# A minibinder and its interface with a DUF1428 protein

The starting design is a largely helical minibinder of 91 residues, and the modelling cannot say with confidence how it sits on its target, a DUF1428 domain-containing protein from Pseudomonadota. All structures and binding effects described here are computed, and none has been measured.

Target sequence: MLALPESRGDEPMYIAGFVIPVPAEKLEAYRRWAERGALLFREYGCIEIVESWEDNVPDGQLTDFRRAVAAKPGEKIVFSWQVWPDRATCDAAETRLRDDDRFDIPADIPFDPRRLILGCFSPIVVMGRTTAEPLDP

Starting binder: GWVPFFHMFMDFLAKLAERTGSRRLIRLAERLRRAFAEGKFGNEMADILEEIAEELAREIEKAEGEEREILKEFYKTALWYARIYRKFGER

A model of the two together, with the target as the first chain:
Amino acid sequence: MLALPESRGDEPMYIAGFVIPVPAEKLEAYRRWAERGALLFREYGCIEIVESWEDNVPDGQLTDFRRAVAAKPGEKIVFSWQVWPDRATCDAAETRLRDDDRFDIPADIPFDPRRLILGCFSPIVVMGRTTAEPLDP
Amino acid sequence: GWVPFFHMFMDFLAKLAERTGSRRLIRLAERLRRAFAEGKFGNEMADILEEIAEELAREIEKAEGEEREILKEFYKTALWYARIYRKFGER
């Protein structure tokens, strides 16, 4: 039986996920704001950041993305996620953001922060190019 | 998305408060979570967070070593969130 590779692999990737209702007319304001945040998170060690805008978000029978965030008429769903190399790096990002003078939250943020939902996740299945790069010979 | 950590802050603050044994800090942590659950926002949340920072400052004065450093980090974080909520209160 072959020995497993280096046990550094027991530090799983760590995911932060977001669902945000944004007024449709504020797409560009959201994009600009999201881009500034993404630059900082990349500097802090975030591996991948995706900010995605609703294309087809259907109503569900019991629940759906829109109900999850109490979306109002005229709002679109942003579905976003961040991939971090480990939990410690992700947790440290909050402190870094707190202390970073380049980060400022504008008073006219393009969404209602009370209706943003978020969570942190440990991956249980990973395939593709996220952090699995050492699989090449 | 960059306000992902406020829920974690509230959870960790509650645990820290229990560890200190400060009844006032425990009550403030509970008050913060209740206000959040009730949908309070802006200046009301900022006021609670500033009271938490004041009580953390008192606990910092009593603490030493690693415990003191942990309390200082929570103090800075509470004030940071208070400033954020103040900005929302200007809307």
């Amino acid at each position: 039986m072959l020995a497993l590779p280096e046990s550094r692999g027991d530090e799983p990737m760590y995911i932060a996920g977001f669902v945000i209702p944004v007024p449709a007319e504020k797409l560009e304001a959201y994009r600009r704001w999201a881009e500034r945040g993404a630059l900082l998170f990349r500097e802090y060690g975030c591996i991948e950041i995706v900010e995605s805008w609703e294309d087809n978000v259907p109503d569900g029978q019991l629940t759906d993305f829109r109900r999850a965030v109490a979306a109002k008429p005229g709002e679109k769903i942003v579905f976003s996620w961040q991939v971090w190399p480990d939990r410690a790096t992700c947790d440290a990002a909050e402190t870094r953001l707190r202390d970073d003078d380049r980060f400022d939250i504008p008073a006219d943020i393009p969404f209602d922060p009370r209706r943003l939902i978020l969570g942190c996740f440990s991956p249980i299945v990973v395939m593709g190019r996220t952090t699995a790069e050492p699989l090449d010979p | 998305g960059w306000v992902p950590f406020f829920h974690m802050f509230m959870d960790f603050l509650a645990k820290l408060a229990e560890r200190t044994g400060s009844r006032r800090l425990i009550r403030l942590a509970e008050r913060l979570r209740r206000a959040f659950a009730e949908g309070k926002f802006g200046n009301e949340m900022a006021d609670i967070l500033e009271e938490i920072a004041e009580e953390l400052a008192r606990e910092i004065e009593k603490a030493e070593g690693e415990e003191r450093e942990i309390l200082k980090e929570f103090y800075k974080t509470a004030l940071w969130y208070a400033r954020i909520y103040r900005k929302f209160g200007e809307r």

Each mutant is made from, and compared with, the best design so far, which we call the incumbent. Changes are always made in the binder.

## Helix 4 and the two ends of the chain

In silico, F88L should lower affinity for the target. This change in helix 4 trades an aromatic ring for a smaller, branched side chain. Neither design settles into a reliable pose, so contacts cannot explain the difference.

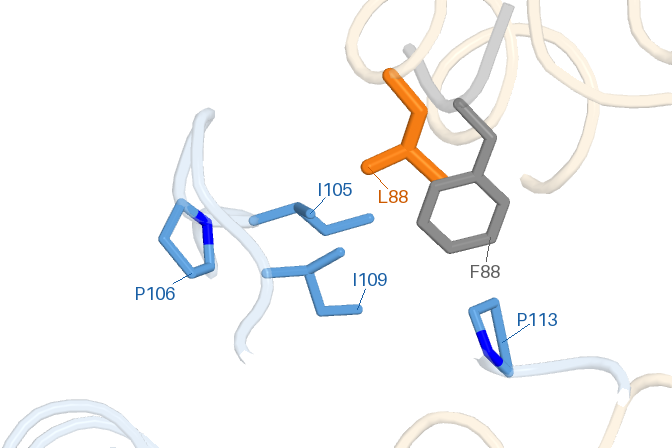
F88L near target Ile105, Pro106, Ile109 and Pro113, with the old side chain in gray, the new one in orange and target residues in blue. Throughout, dashed lines are the polar contacts of just the one model drawn; the text follows the consensus of the predictions, so the two can differ.

The mutant combining F5L, in the N-terminal loop, with F88L is predicted to bind less avidly than the incumbent. Its placement is also uncertain. Adding Leu5 does not rescue Leu88, and the starting design stays.

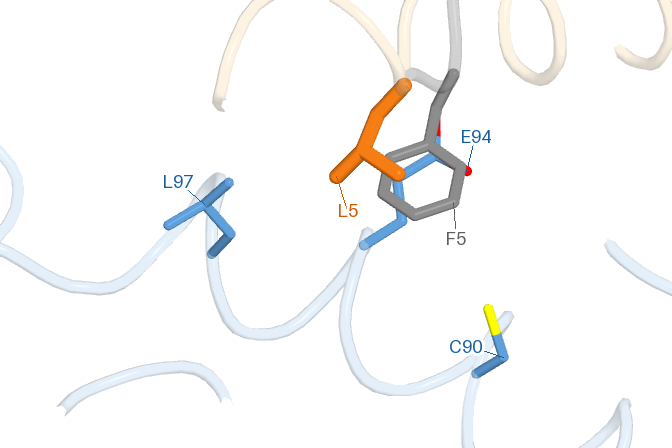
F5L beside target Cys90, Glu94 and Leu97.

Introduced together, F5L and the helix 1 change F12R are a predicted improvement for binding. A credible pose now emerges, in which binder Leu5 rests against target Glu94 and binder Arg12 forms a salt bridge with that same glutamate. A positive charge plausibly suits this acidic neighbour better than a phenyl ring does, but neither change is tested alone. Both carry forward in the new incumbent.

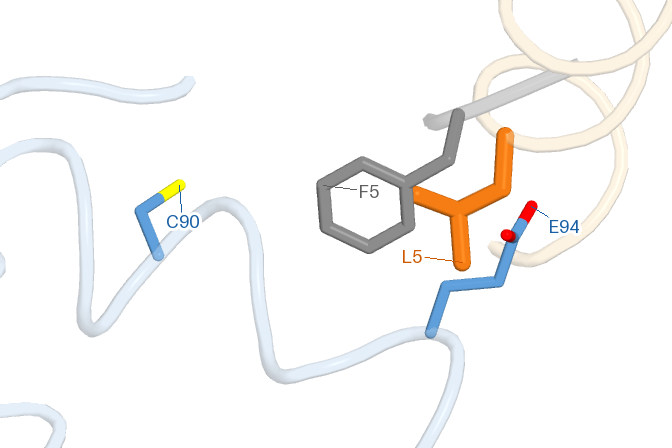
F5L beside target Cys90 and Glu94.

With R91Y in place, the binder is expected to bind about the same. At its C-terminus, Arg91 hydrogen-bonds to the backbone of target Ile109, whereas tyrosine only grazes target Ala107 and Ile109. Binder Lys87 gains a hydrogen bond to the backbone of target Ile105, which may compensate. The change is not kept.

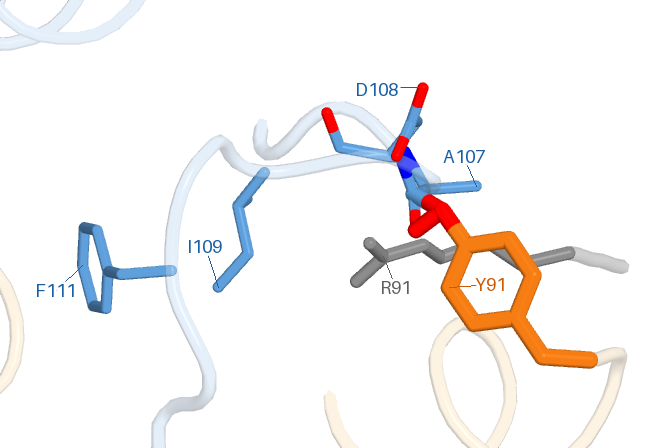
R91Y near target Ala107, Asp108, Ile109 and Phe111.

Taken on its own, R91I appears binding-neutral in the model and is also set aside. Isoleucine gives up the arginine's hydrogen bond and merely brushes target Ala107. No new bond appears elsewhere this time, suggesting that the original one contributes little.

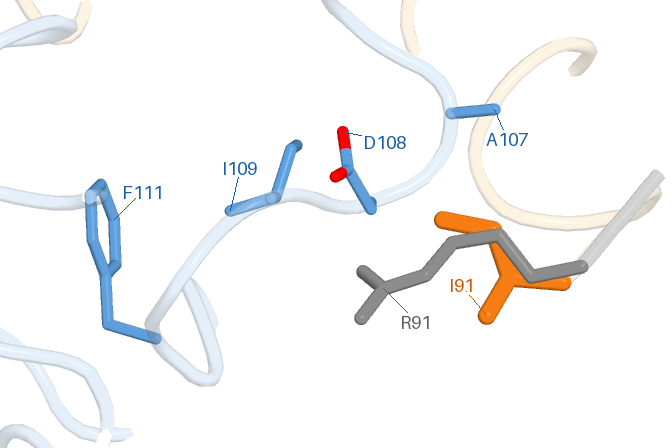
R91I near target Ala107, Asp108, Ile109 and Phe111.

## Helix 4 along the target's helix and loop

The E73D mutant is computed to be about as good a binder as the incumbent. Like binder Glu73, aspartate makes a salt bridge and a backbone hydrogen bond with Arg98, on a target helix. The shorter acid apparently reaches well enough, but Glu73 stays.

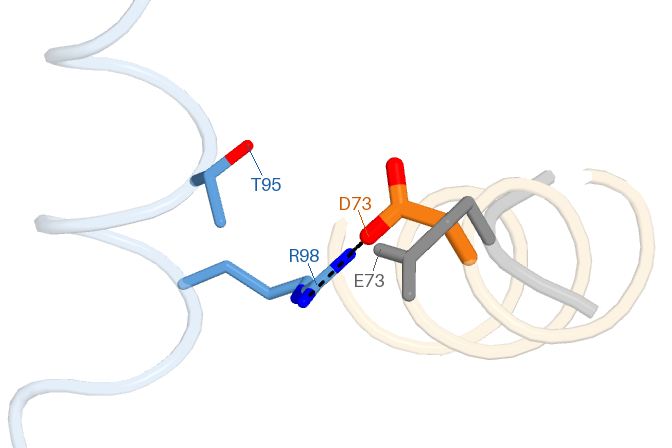
E73D beside target Thr95 and Arg98.

In silico, E73W with K87Y should lower affinity sharply. Tryptophan cannot reproduce the salt bridge from binder Glu73 to target Arg98, while binder Lys87 has only glancing contact with target Ile105 and Ala107 to lose. The missing acid is a reasonable suspect, but the mutant cannot be placed reliably and the two effects cannot be separated.

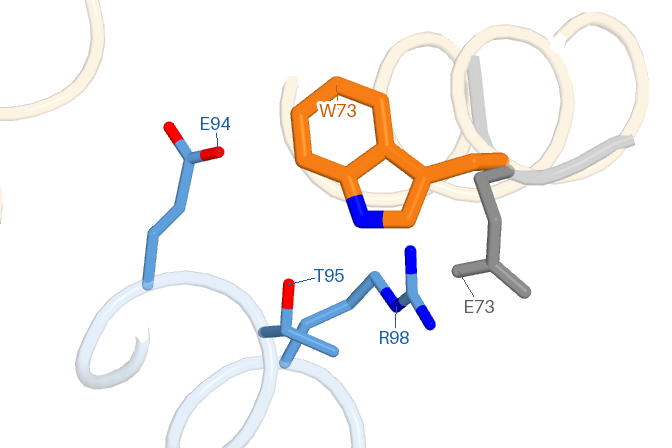
E73W laid onto the earlier design's pose, near target Glu94, Thr95 and Arg98.

The T77D mutant is predicted to bind less avidly than the incumbent. Binder Thr77 hydrogen-bonds to target Arg98, and with aspartate the pose becomes uncertain. An acid might seem a natural partner for arginine, but target Glu94 is also nearby and may repel it.

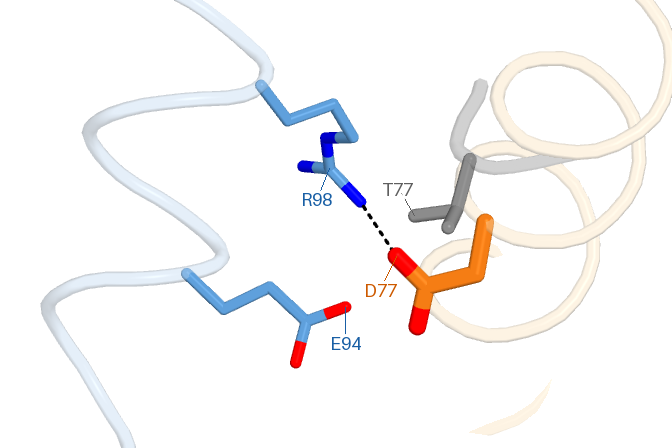
T77D near target Glu94 and Arg98.

Introduced into this binder, R12K and I84E are a large setback for predicted binding. In the incumbent, Arg12 pairs with target Glu94 and Ile84 lies against target Ile105, while the mutant has no dependable pose. Lysine preserves the positive charge, so putting glutamate against a hydrophobic side chain looks the likelier problem, though neither change is isolated.

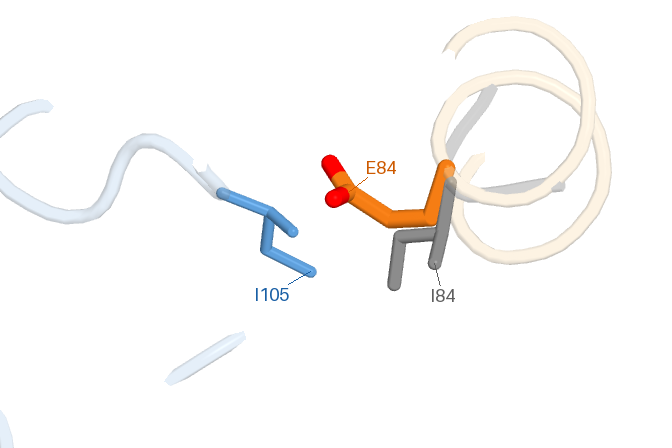
I84E laid onto the earlier design's pose, beside target Ile105.

With W80D and F88Y in place, the binder is expected to bind far worse. Binder Trp80 covers target Leu97, Arg98 and Phe103, and binder Phe88 meets target Ile109. The mutant's contacts cannot be assigned. Replacing a broad ring with a small acid probably sacrifices packing, although the new tyrosine hydroxyl could also carry a cost.

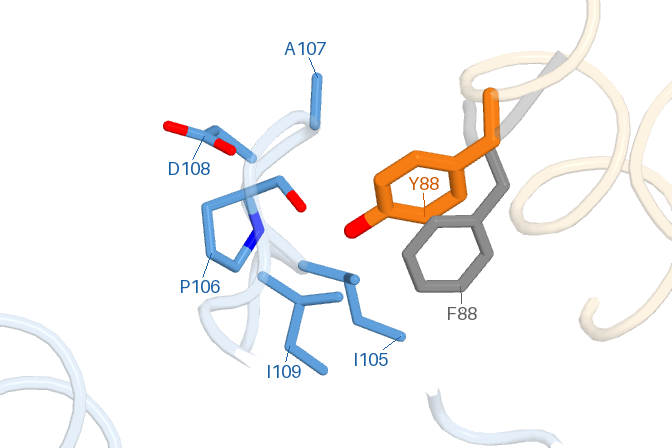
F88Y laid onto the earlier design's pose, along the target loop from Ile105 to Ile109.

Taken on its own, F88W appears to favor binding strongly in the model. Where phenylalanine meets only target Ile109, tryptophan also reaches target Trp33 and Pro113 and hydrogen-bonds to the backbone of target Pro106. Indole offers a wider nonpolar face and an NH donor, which plausibly suit a loop of hydrophobic side chains and available carbonyls.

The effects spread across the interface. The backbone of binder Gly1 gains hydrogen bonds to target Glu51, Gln82 and the backbone of Ala34. Meanwhile, binder Arg12 loses its salt bridge, and binder Trp80 leaves target Leu97 and Phe103. This mutant becomes the incumbent.

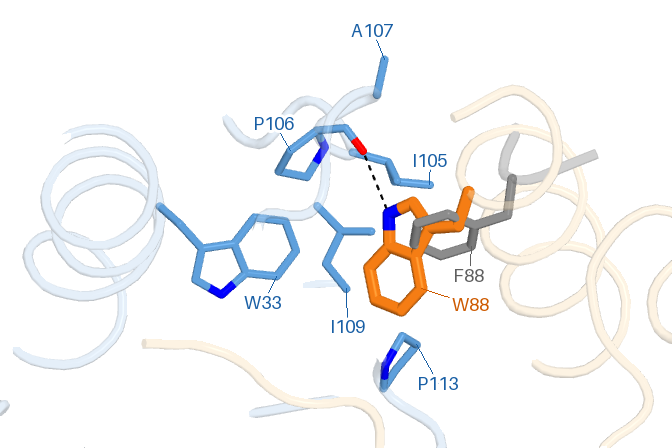
F88W among target Trp33, Pro106, Ile109 and Pro113.

The K76Y mutant is computed to be a far worse binder than the incumbent. Binder Lys76 lies against target Arg98 despite their like charges, and tyrosine keeps that contact without the repulsion, so local chemistry does not explain the result. The pose shifts, however. Binder Pro4 gains contact with target Phe18, and binder His7 with target Pro113 and Leu116, while binder Gly1 loses its hydrogen bonds. That exchange may be unfavorable.

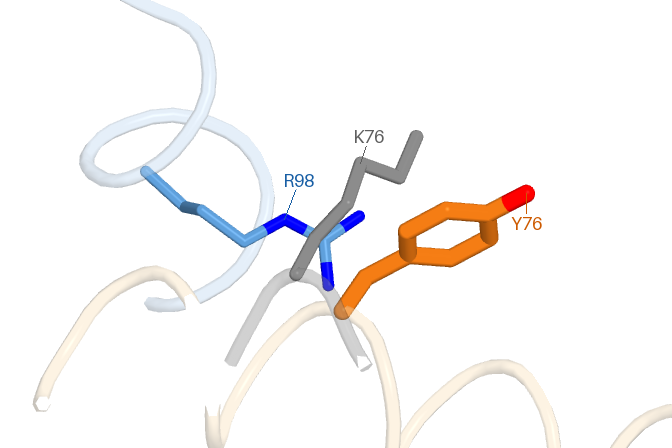
K76Y beside target Arg98.

## The binder's termini

In silico, G1R with I84V should greatly lower affinity. Binder Arg1 lies against target Phe18 and Phe41 instead of making glycine's backbone hydrogen bonds, while binder Val84 retains contact with target Ile105. The binder shifts and finds some new packing, but its Trp2 loses a hydrogen bond to target Glu94, and its Val3 leaves target Phe18 and Leu116. Arginine may be too large for glycine's place, although valine could share the blame.

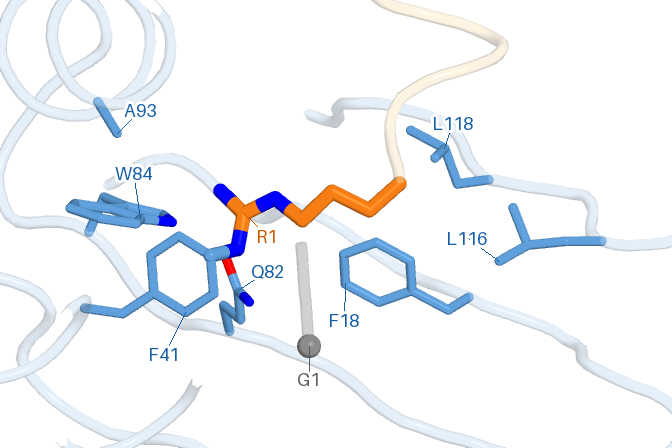
G1R with the old binder laid onto the new pose, near target Phe18, Phe41 and Gln82.

The mutant carrying G1I and E73Y is predicted to bind much less avidly than the incumbent. Binder Ile1 nestles among target Ile20, Tyr30, Trp33, Ala34 and Glu51, but without glycine's hydrogen bonds. Binder Tyr73 touches target Thr95 and keeps the backbone bond to target Arg98, losing the salt bridge. Hydrogen bonds from binder Trp2 to target Glu94 and binder Gly39 to target Arg114 also disappear. Added packing seemingly fails to repay these polar losses.

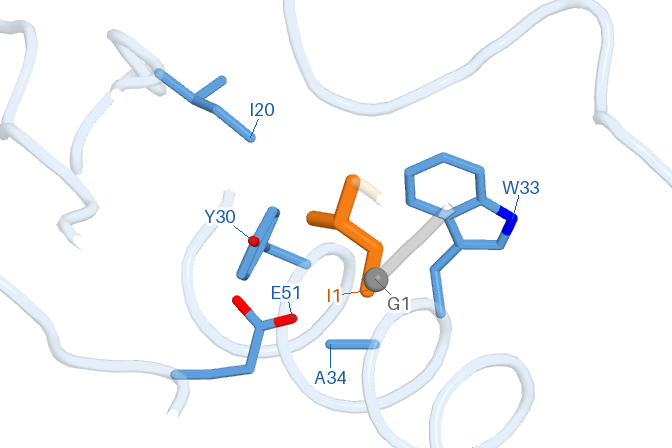
G1I among target Ile20, Tyr30, Trp33, Ala34 and Glu51.

Introduced into this binder, R91M is a roughly neutral change for predicted binding. Binder Arg91 now only skims target Ala107 and Asp108, whereas methionine settles against target Ile109. The bond between binder Gly1 and target Ala34 is lost, so either the effects offset each other or both are small. Arg91 stays.

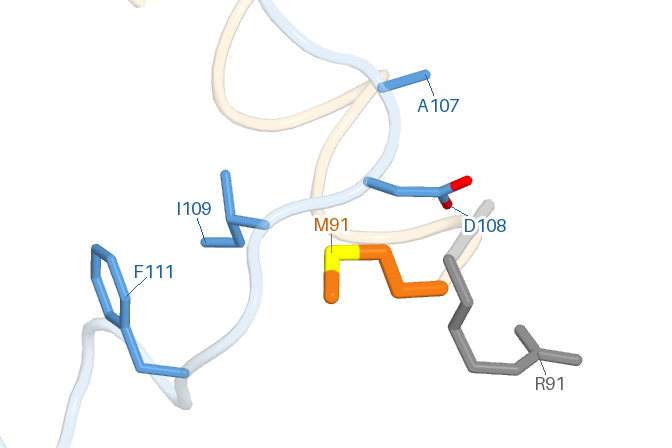
R91M near target Ala107, Asp108, Ile109 and Phe111.

## Around target Glu94 and Arg98

With L5H and W80N in place, the binder is expected to bind far worse. In the incumbent, Leu5 touches target Glu94 and Leu118, with a backbone hydrogen bond to the former, and Trp80 spans target Glu94, Arg98 and Ile105. The mutant has no trustworthy pose. Both replacements are more polar, and lost packing at either site could be responsible.

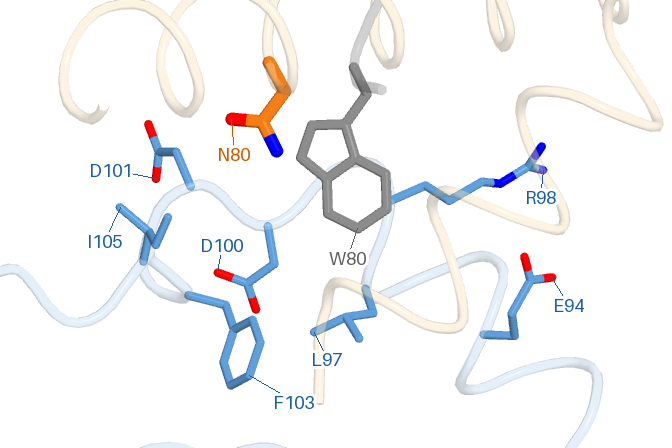
W80N near target Glu94, Leu97, Arg98, Phe103 and Ile105.

Taken as a pair, F41E and E73R appear to disfavor binding strongly in the model. Phe41, in a binder loop, leans on target Pro113 and Arg114, while binder Glu73 pairs with target Arg98 despite the nearby target Asp99. The changes remove a ring and reverse a charge, leaving the pose unresolved. Either could account for the decline.

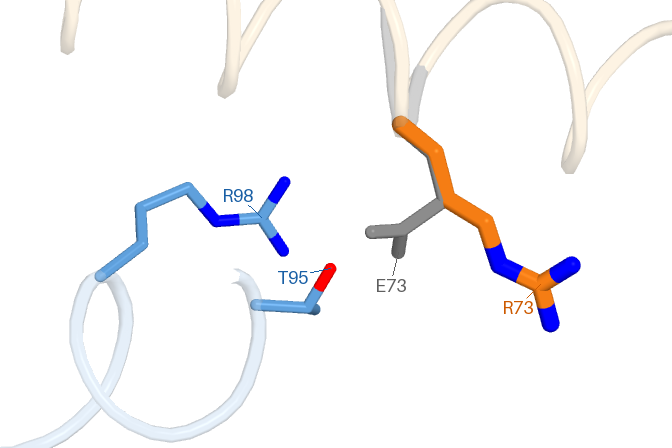
E73R laid onto the earlier design's pose, beside target Thr95 and Arg98.

The W80F mutant is computed to be a worse binder than the incumbent. The smaller ring keeps contact with target Arg98 but exchanges target Glu94 and Ile105 for Leu97 and Phe103. Binder Arg12 regains its salt bridge, yet binder Trp2 and Leu5 lose their hydrogen bonds to target Glu94, and binder Gly1 loses its bond to target Ala34. Trp80 may therefore help seat the binder's N-terminal loop.

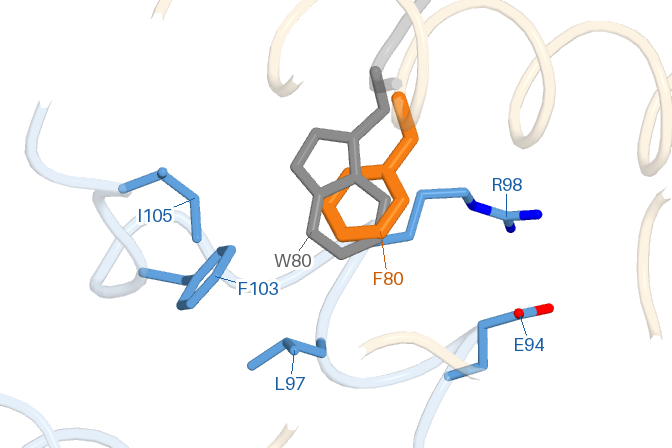
W80F near target Glu94, Leu97, Arg98, Phe103 and Ile105.

In silico, L5R with R83E should raise affinity for the target. Binder Arg5 keeps leucine's packing and backbone hydrogen bond with target Glu94 but loses contact with target Leu118. In helix 4, Glu83 rests against target Ile105, which the arginine it replaces scarcely reaches. A positive charge near target Glu94 may help, but no new salt bridge appears, and the contacts do not clearly explain the gain. Both changes are kept.

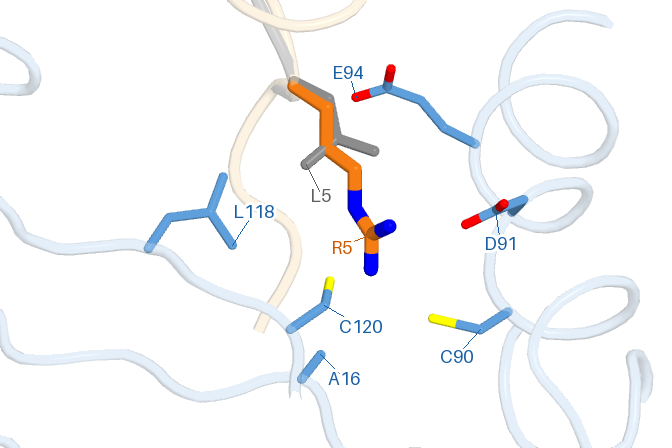
L5R near target Cys90, Asp91, Glu94 and Leu118.

## The whole interface

This last mutant is the best design overall, with predicted binding far better than that of the start. It differs from the starting sequence by F5R, F12R, R83E and F88W, and its interface is modelled with confidence.

Final binder: GWVPRFHMFMDRLAKLAERTGSRRLIRLAERLRRAFAEGKFGNEMADILEEIAEELAREIEKAEGEEREILKEFYKTALWYAEIYRKWGER

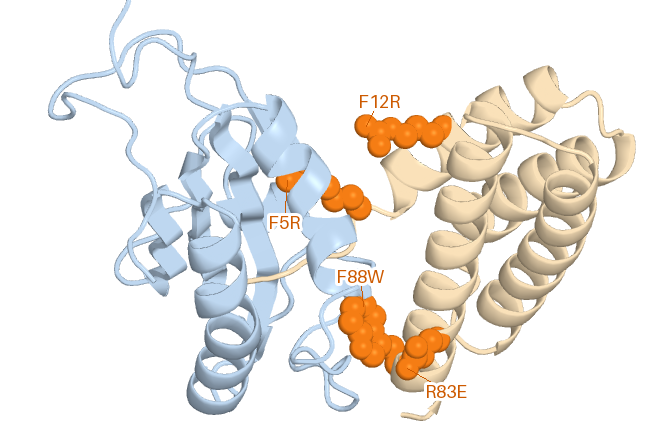
The final complex, with the target in pale blue, the binder in pale orange and side chains that differ from the start as orange spheres.

The predictions favor a helix 4 with tryptophan at both 80 and 88, each preferred over phenylalanine. Binder Trp80 spans target Glu94, Arg98 and Ile105, while binder Trp88 covers target Ile109 and Pro113 and bonds to the backbone of Pro106. Between them, binder Glu83, Ile84 and Lys87 gather around target Ile105. Facing target Arg98, the favored binder residues are an acid of either length at 73, lysine at 76 and threonine at 77.

At the binder's N-terminus, the predictions favor Gly1, whose backbone bonds to target Glu51 and Gln82, with Trp2 and Val3 supplying hydrophobic contact. Binder Trp2, Tyr81 and the backbone of Arg5 hydrogen-bond to target Glu94, and binder Phe41 rests on target Pro113 and Arg114. Binder position 91 tolerates every replacement tried.

The predictions argue against aspartate at binder position 77, tyrosine at 76 and smaller side chains at 80 or 88. With less certainty, because the evidence comes from paired changes, they also discourage bulk at position 1, loss of the acid at 73, and charged or small polar residues at 41, 80 and 84.